# Designing a minibinder against a Flavobacterium hemerythrin domain-containing protein

The binder covers a patch of helices and neighbouring loops, where hydrophobic and charged side chains lie together. The target is a hemerythrin domain-containing protein from Flavobacterium, possibly a single domain of it, and the binder is a helical protein of 74 residues.

Target sequence: MEVKKPLKRNPAIVTFSKDHHFALLLVWKIREGLKKEIETSRISNYIIHFFDTDLIFHFEEEETLLFSKLPSDNLLRLQAEEEHKLIKLEIDALRNNPEDKVGIENLANILEKHIRFEERELFNYLQEIFTEDELAAVAEAMEARTRDHEIIWKDEFWIVTK

Starting binder: MTDKEKLEEYKRQMSRADYRQKVRIYKEVKALYKSTKDPEIKEELKDYLEALKGQIKALEEHFPGPGGLLEQLQ

Co-folded model of the target and the binder:
Amino acid sequence: MEVKKPLKRNPAIVTFSKDHHFALLLVWKIREGLKKEIETSRISNYIIHFFDTDLIFHFEEEETLLFSKLPSDNLLRLQAEEEHKLIKLEIDALRNNPEDKVGIENLANILEKHIRFEERELFNYLQEIFTEDELAAVAEAMEARTRDHEIIWKDEFWIVTK
Amino acid sequence: MTDKEKLEEYKRQMSRADYRQKVRIYKEVKALYKSTKDPEIKEELKDYLEALKGQIKALEEHFPGPGGLLEQLQ
Repeated sequence: MEVKKPLKRNPAIVTFSKDHHFALLLVWKIREGLKKEIETSRISNYIIHFFDTDLIFHFEEEETLLFSKLPSDNLLRLQAEEEHKLIKLEIDALRNNPEDKVGIENLANILEKHIRFEERELFNYLQEIFTEDELAAVAEAMEARTRDHEIIWKDEFWIVTK
Repeated sequence: MTDKEKLEEYKRQMSRADYRQKVRIYKEVKALYKSTKDPEIKEELKDYLEALKGQIKALEEHFPGPGGLLEQLQ
């Protein structure tokens, strides 16, 4: 994927990019676990935990605060919504089969591509078209959120060398 | 603080560290790795250094360019 210039974010949007930072680290952790041949269910358990405590709320915030401001037939909105749906389906599949190594690989690929799409296409677009009032409303809503769930996960499988 | 206590504190910091914090922690953990006389601590620090380096590199690959998003994520 071609990257020509630094990504810069309006302060109202940067909070969503902070969430993406941790989601990219999830992708890295998945791939480290696979590379180190960590028991697949340990990787899946962390993925599900991260989704339930962090990623699902991030998706809801994007959908209610960002995507909702676009027309329902906007192509970027439709892509973002479809990718959220696909990620949720992969999470549901992992709940039913936490040893599905291919499913974990697919999830990592889908999530990484989704974050890249949002950062390089969708968020760039939103910053161009949002009014100052819309940006202020987003900033206010994000400051008022009470989600402060810090993930404490004891099984740091991505640290252990074999 | 003992080297073990320092390591445990770095573990706590790492779980929630953003990019700038990871770079700072990497430098500090590297210094501890070089100075520690405890072979078990040294081996564990090596694991954390490799993980931090990988995470920092992954973030830099996704958010390239000086003065960009990584500097805003603090």

All structures and statements about binding here come from computation, not experiment. Each candidate is built from, and compared with, the reference: the best design so far, initially the starting binder. Changes are always in the binder, and the residues they contact are the target's.

## Asp18Gly and His62Phe

Q: Loop residue Asp18 grazes the target's His21. In helix 3, His62 rests against Leu24 and Glu112, hydrogen bonds to Glu112 and has a backbone hydrogen bond to Arg120. What do glycine and phenylalanine do here?

A: The pair is expected to enhance affinity and becomes the reference. Gly18 still grazes His21. Phe62 loses the Glu112 bond, keeps the Arg120 bond and lies against Leu24, Ile115 and Arg116. A nonpolar ring plausibly suits these neighbours, though either change could be responsible.

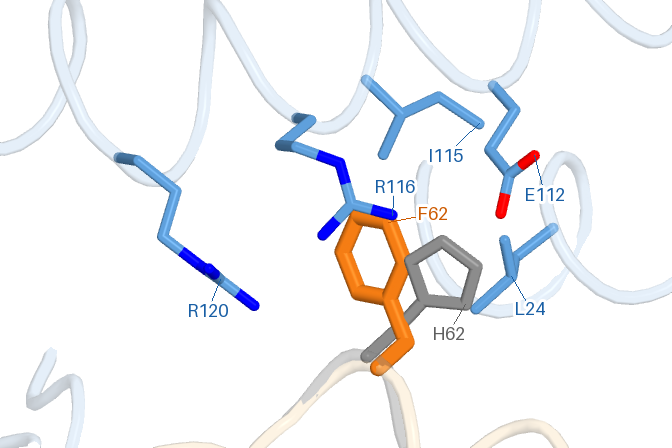
His62Phe beside the target's Leu24, Glu112, Ile115, Arg116 and Arg120, with the old side chain gray, the new one orange and target residues blue. Throughout, dashed lines are the polar contacts of just the one model drawn; the text follows the consensus of the predictions, so the two can differ.

## Gly54Ser

Q: Gly54, in helix 3, just brushes the target's Trp28. How does serine fare?

A: It is expected to reduce affinity sharply and is dropped. Ser54 presses against Trp28 and hydrogen bonds to it, so added contact is no guarantee. Glycine may let the helix sit closer to the ring.

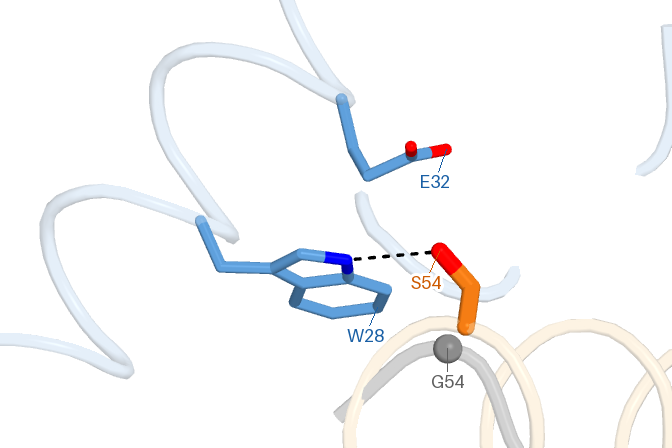
Gly54Ser with the target's Trp28 and Glu32.

## Phe62Glu and Phe63Leu

Q: Phe62 contacts the target's Leu24, Ile115 and Arg116, while loop residue Phe63 contacts Leu24 and Glu119. What follows from glutamate and leucine?

A: The pair is expected to reduce affinity greatly and is discarded. No reliable binding arrangement emerges. Removing both rings probably strips hydrophobic cover from Leu24.

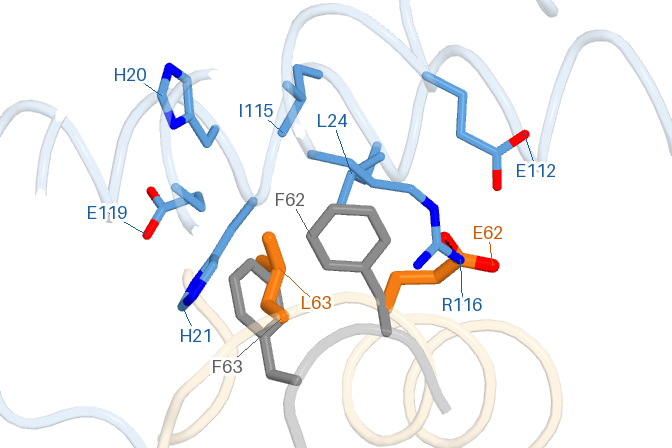
Phe62Glu and Phe63Leu with the target's His21, Leu24, Ile115, Arg116 and Glu119.

## Phe62Gln and Leu73Tyr

Q: Phe62 sits against the target's Leu24, Ile115 and Arg116, and Leu73, in helix 4, against Lys18 and His21. How do glutamine and tyrosine compare?

A: They are expected to reduce affinity substantially, and the reference stands. The binder's placement becomes uncertain. Glutamine may be too polar for this spot, but tyrosine could also contribute.

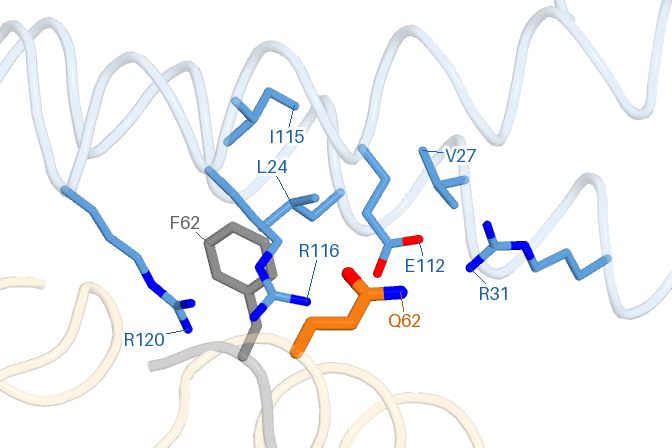
Phe62Gln with the target's Leu24, Glu112, Ile115 and Arg116.

## Tyr48Ser and Gly67Glu

Q: Tyr48, in helix 3, hydrogen bonds to the target's Glu156 and leans on Ile159. Loop residue Gly67 skims Pro6 and Lys8. What do serine and glutamate bring?

A: Predicted affinity is about the same, and neither is kept. Ser48 only grazes Ile159, Glu67 has no lasting contact, and the binder's Phe63 gains His21. The Glu156 bond appears dispensable here.

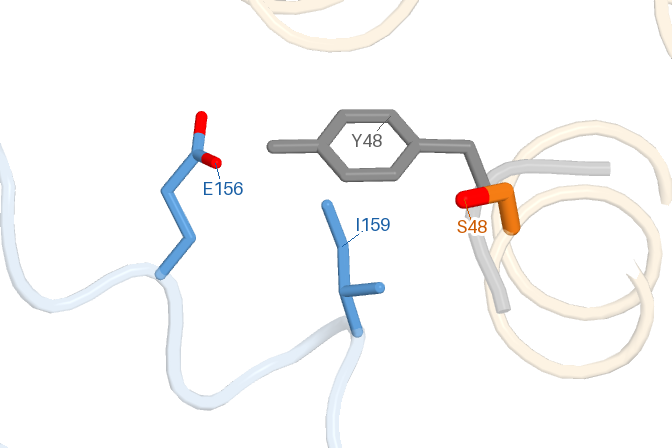
Tyr48Ser with the target's Glu156 and Ile159.

## Gly54Phe

Q: Gly54 lightly touches the target's Trp28. What happens with phenylalanine?

A: This candidate is expected to reduce affinity steeply and is set aside. It yields no dependable complex. As with serine, there may be too little room beside Trp28.

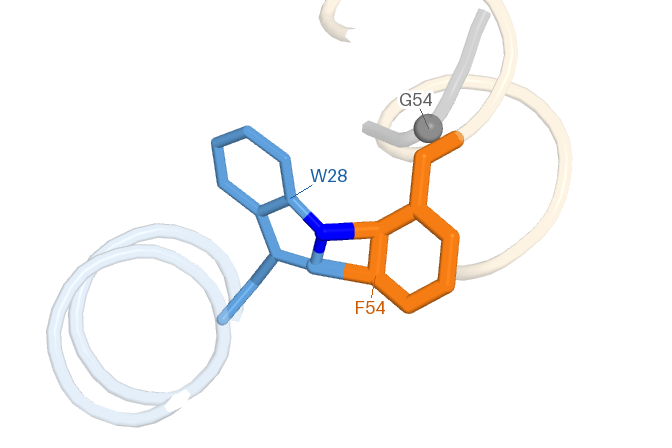
Gly54Phe with the target's Trp28.

## Gly18Pro and Leu59Met

Q: Gly18 grazes the target's His21, and Leu59, in helix 3, rests on His21 and Leu25. What comes of proline and methionine?

A: Together they are expected to reduce affinity greatly and are not retained. Pro18 brushes His21 and Phe22, while Met59 keeps leucine's partners. These contacts do not explain the loss.

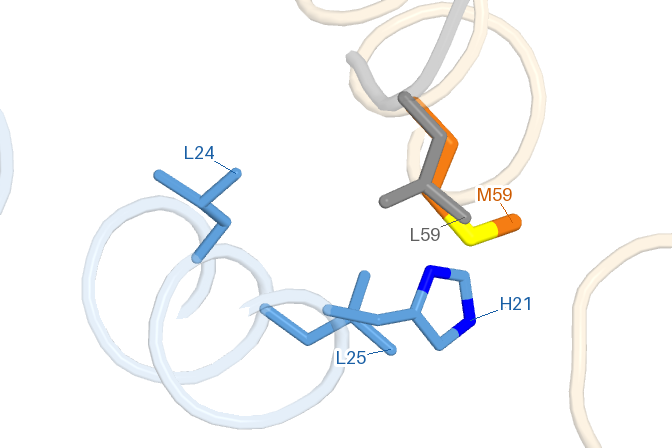
Leu59Met with the target's His21, Leu24 and Leu25.

## Phe63Ile

Q: Phe63 lies against the target's Leu24 and Glu119. What does isoleucine do there?

A: It is expected to reduce affinity, so phenylalanine stays. Ile63 only skims His21, and the binder shifts. Its Glu61 gains a salt bridge to Arg116, but Phe62 loses Ile115 and the Arg120 bond, and Leu69 loses its backbone bond to Leu7. The ring at 63 probably helps seat its neighbours.

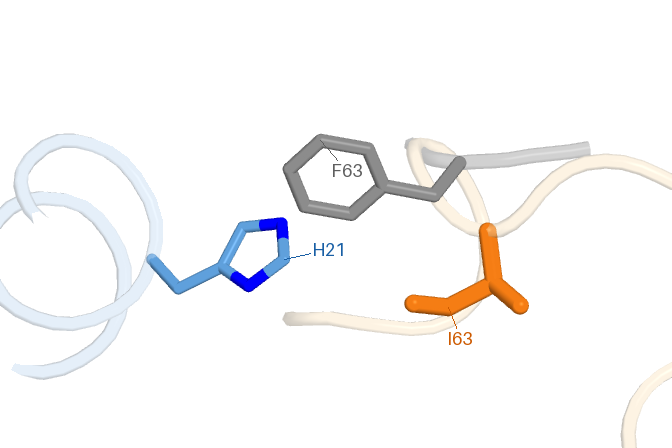
Phe63Ile near the target's His21, with the old binder laid onto the new pose.

## Gly54Ser and Gln55Met

Q: Gly54 brushes the target's Trp28, and Gln55 lies across Leu25 and Trp28. How do serine and methionine fare together?

A: The combination is expected to reduce affinity and is dropped. Ser54 again contacts and hydrogen bonds to Trp28, Met55 keeps glutamine's partners, and the binder's Phe63 gains His21. The loss is milder than with serine alone, so methionine may compensate on this hydrophobic surface.

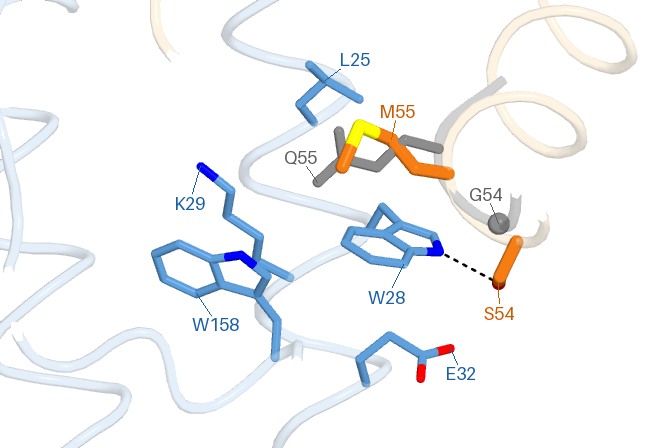
Gly54Ser and Gln55Met with the target's Leu25 and Trp28.

## Phe62Ser

Q: Phe62 covers the target's Leu24, Ile115 and Arg116. What is the effect of serine?

A: Serine is expected to reduce affinity, and the reference holds. Only the backbone bond to Arg120 survives, suggesting that the ring's packing contributes.

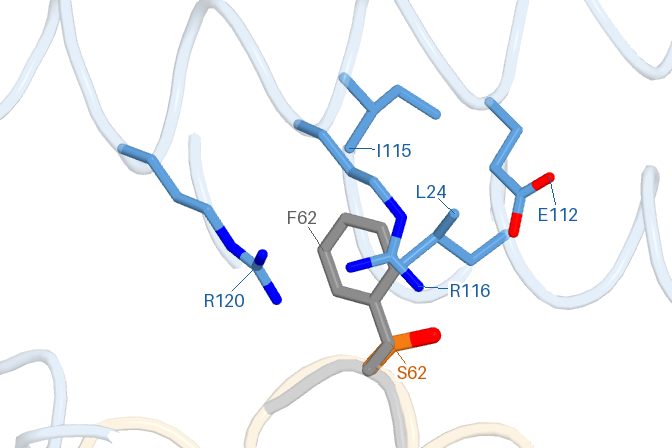
Phe62Ser with the target's Leu24, Ile115, Arg116 and Arg120.

## Lys22Leu and Phe62His

Q: Lys22, in helix 2, rests on the target's Leu25, and Phe62 on Leu24, Ile115 and Arg116. What about leucine and a return to histidine?

A: Expected affinity is essentially unchanged, and neither is adopted. Leu22 grazes His21 and Leu25, His62 contacts Leu24, and the binder's Phe63 gains Leu7. Histidine's ring may be an adequate substitute, or Leu22 may offset a loss.

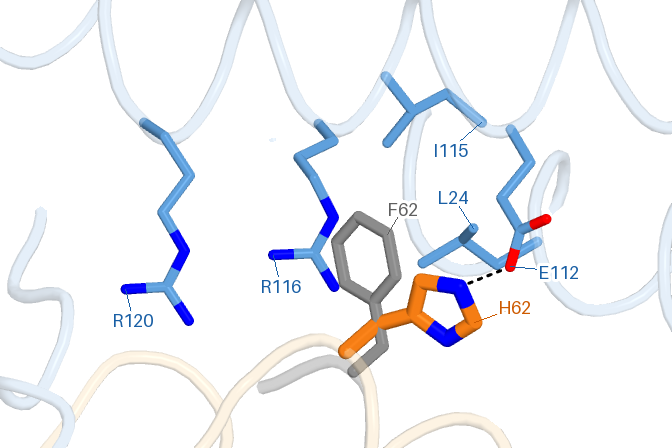
Phe62His with the target's Leu24, Glu112, Ile115 and Arg116.

## Gly68Tyr and Leu69Met

Q: Loop residue Gly68 skims the target's Pro6, Leu7 and Lys8. Leu69, in helix 4, contacts Leu7, Arg9 and Ser17, with a backbone bond to Leu7. What do tyrosine and methionine offer?

A: Predicted affinity stays about level, as does the reference. Tyr68 settles against Pro6 and Lys8, while Met69 keeps only its packing with Leu7. Gains and losses may cancel.

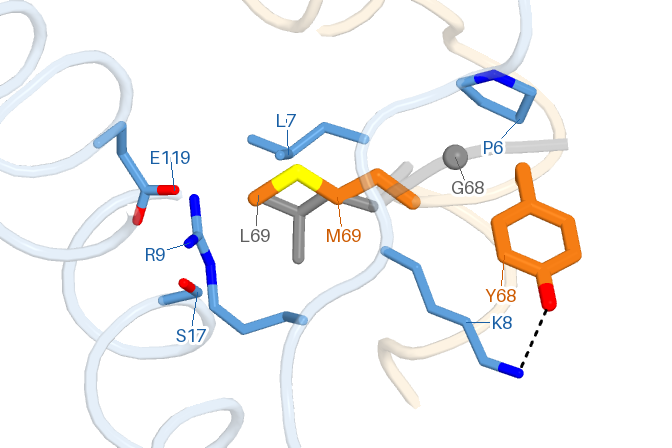
Gly68Tyr and Leu69Met with the target's Pro6, Leu7, Lys8, Arg9 and Ser17.

## Pro66Tyr

Q: Loop residue Pro66 makes glancing contact with the target's Pro6. How does tyrosine behave?

A: It is expected to enhance affinity and joins the reference. Tyr66 lies against His21 and hydrogen bonds to it. The binder shifts: Phe62 gains Glu112, and Phe63 gains His20 and His21, while Leu69 lets go of Leu7 and Arg9. Tyrosine's ring and hydroxyl seem to suit histidine, which is both aromatic and polar.

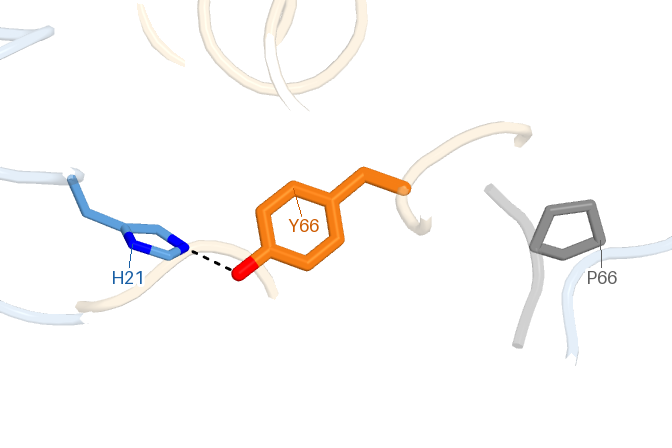
Pro66Tyr beside the target's His21, with the old binder laid onto the new pose.

## Phe62Leu and Gly65Glu

Q: Phe62 now contacts the target's Leu24, Glu112, Ile115 and Arg116, while loop residue Gly65 has no steady partner. What results from leucine and glutamate?

A: The pair is expected to reduce affinity sharply and is discarded. Glu65 gains Leu7 and a salt bridge to Arg120, but Leu62 loses Glu112 and Ile115, and the binder's Phe63 loses His20. Poorer packing or a less flexible loop may outweigh the bridge.

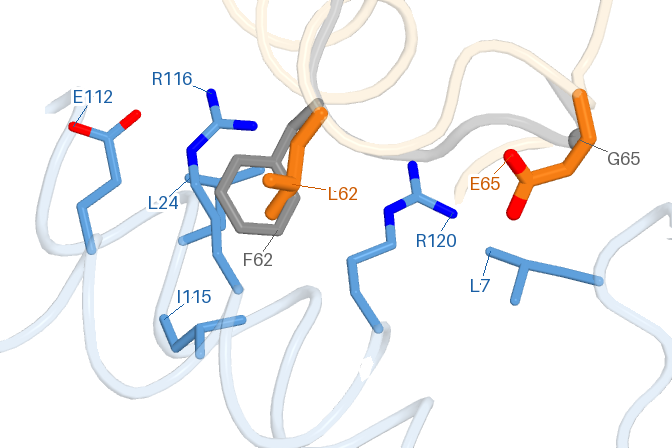
Phe62Leu and Gly65Glu with the target's Leu7, Leu24, Ile115, Arg116 and Arg120.

## Ile25Leu

Q: The binder's Ile25, in helix 2, makes no lasting target contact. What does leucine do?

A: Affinity is expected to hold steady, and isoleucine stays. Leucine also sits clear of the target, which probably explains the indifference.

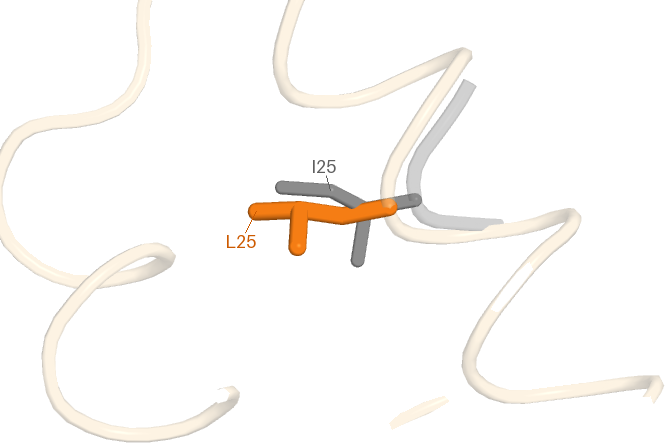
Ile25Leu, with no target residue close enough to draw.

## Glu61Pro

Q: Glu61, in helix 3, has no steady target partner. How does proline fare?

A: Proline is expected to reduce affinity greatly and is dropped. The binder shifts, with Pro61 gaining a backbone bond to Arg120 and Leu59 reaching Leu24. Phe62 loses its Arg120 bond, Tyr48 its Glu156 bond, and Phe63 its His20 contact. Proline probably distorts the helix just before the two rings.

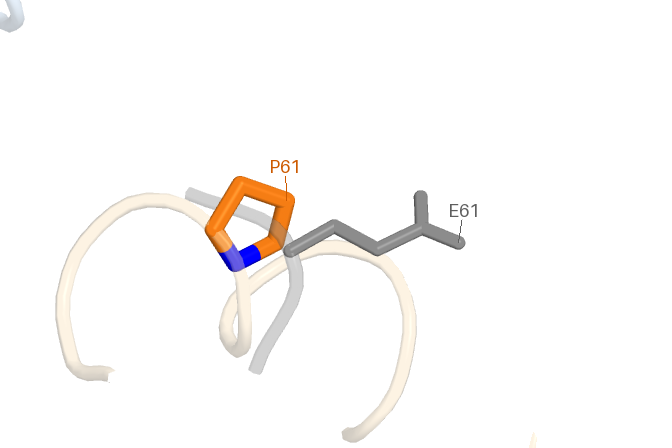
Glu61Pro, with no target residue near enough to draw.

## Gln55Phe and Phe62Tyr

Q: Gln55 spans the target's Leu25 and Trp28, and Phe62 meets Leu24, Glu112, Ile115 and Arg116. What do phenylalanine and tyrosine bring?

A: They are expected to reduce affinity substantially, leaving the reference in place. The binder cannot be positioned reliably. Either larger side chain might crowd the interface.

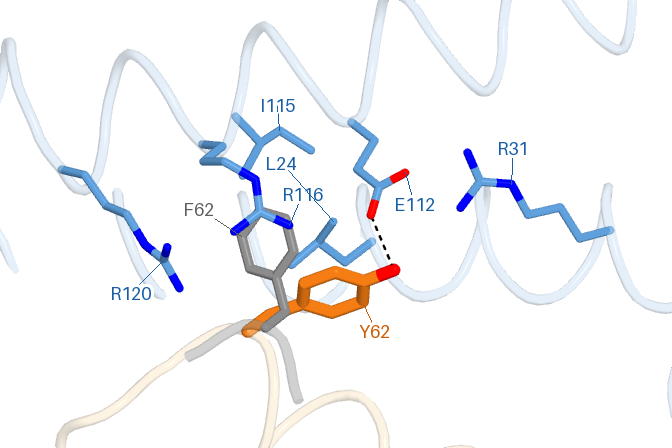
Phe62Tyr with the target's Leu24, Arg31, Glu112, Ile115 and Arg116.

## Arg12Phe

Q: Arg12, in helix 1, has no persistent target contact. What happens with phenylalanine?

A: Predicted affinity hardly moves, and arginine stays. Phe12 grazes Ile152, while the binder's Asp47 gains a hydrogen bond to Thr161 and its Pro64 reaches Leu7. These contacts seem too peripheral to matter.

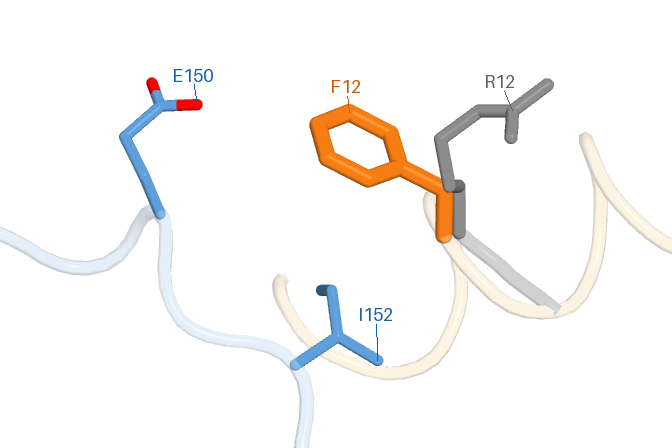
Arg12Phe with the target's Glu150 and Ile152.

## Ala51Trp and Gln55Met

Q: Ala51, in helix 3, brushes the target's Trp28 and Ile159, and Gln55 rests on Leu25 and Trp28. How do tryptophan and methionine compare?

A: The candidate is expected to reduce affinity steeply and is set aside. No trustworthy arrangement is found. Methionine was accommodated earlier, so tryptophan's bulk is the likelier cause, though it is not tested alone.

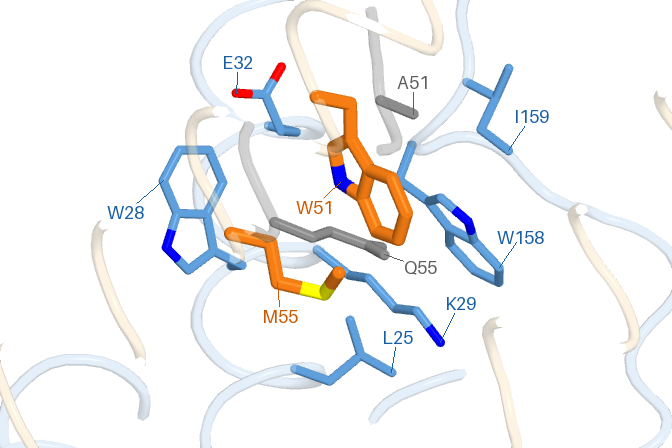
Ala51Trp and Gln55Met with the target's Leu25, Trp28 and Ile159.

## What this target wants

The best design overall carries Asp18Gly, His62Phe and Pro66Tyr. It has a confidently modelled interface and is expected to enhance affinity over the start.

Final binder: MTDKEKLEEYKRQMSRAGYRQKVRIYKEVKALYKSTKDPEIKEELKDYLEALKGQIKALEEFFPGYGGLLEQLQ

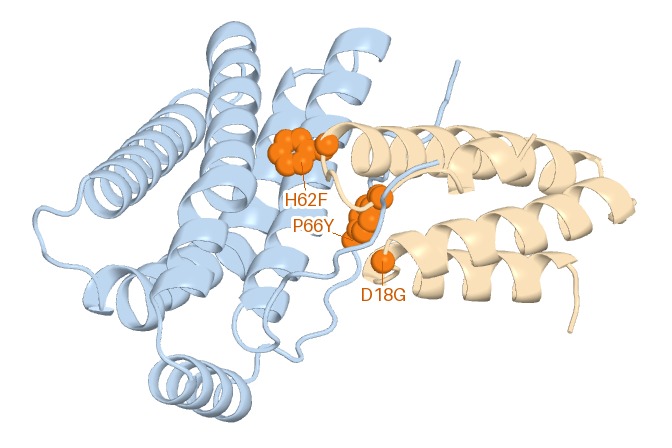
The final complex, with the target pale blue, the binder pale orange and side chains that differ from the start as orange spheres.

The predictions favor an aromatic cluster at the end of helix 3 and in the following loop. Phe62 covers the target's Leu24, Glu112, Ile115 and Arg116, with a backbone bond to Arg120, although histidine there performs similarly alongside Lys22Leu. Phe63 meets His20, His21, Leu24 and Glu119. Tyr66 offers His21 a ring and a hydrogen bond, and is the only gain traced to a single change.

Along helix 3, the predictions favor keeping Gln55, Ala58 and Leu59 over the target's His21, Leu25 and Trp28, with glycine at 54 and probably a small residue at 51. The binder's Asp47 and Tyr48 reach the loop around Ile159, but Tyr48 appears replaceable.

They disfavor added bulk at 54, proline at 61, and loss of the ring at 62 or 63. An extra hydrogen bond or salt bridge does not by itself improve predicted affinity.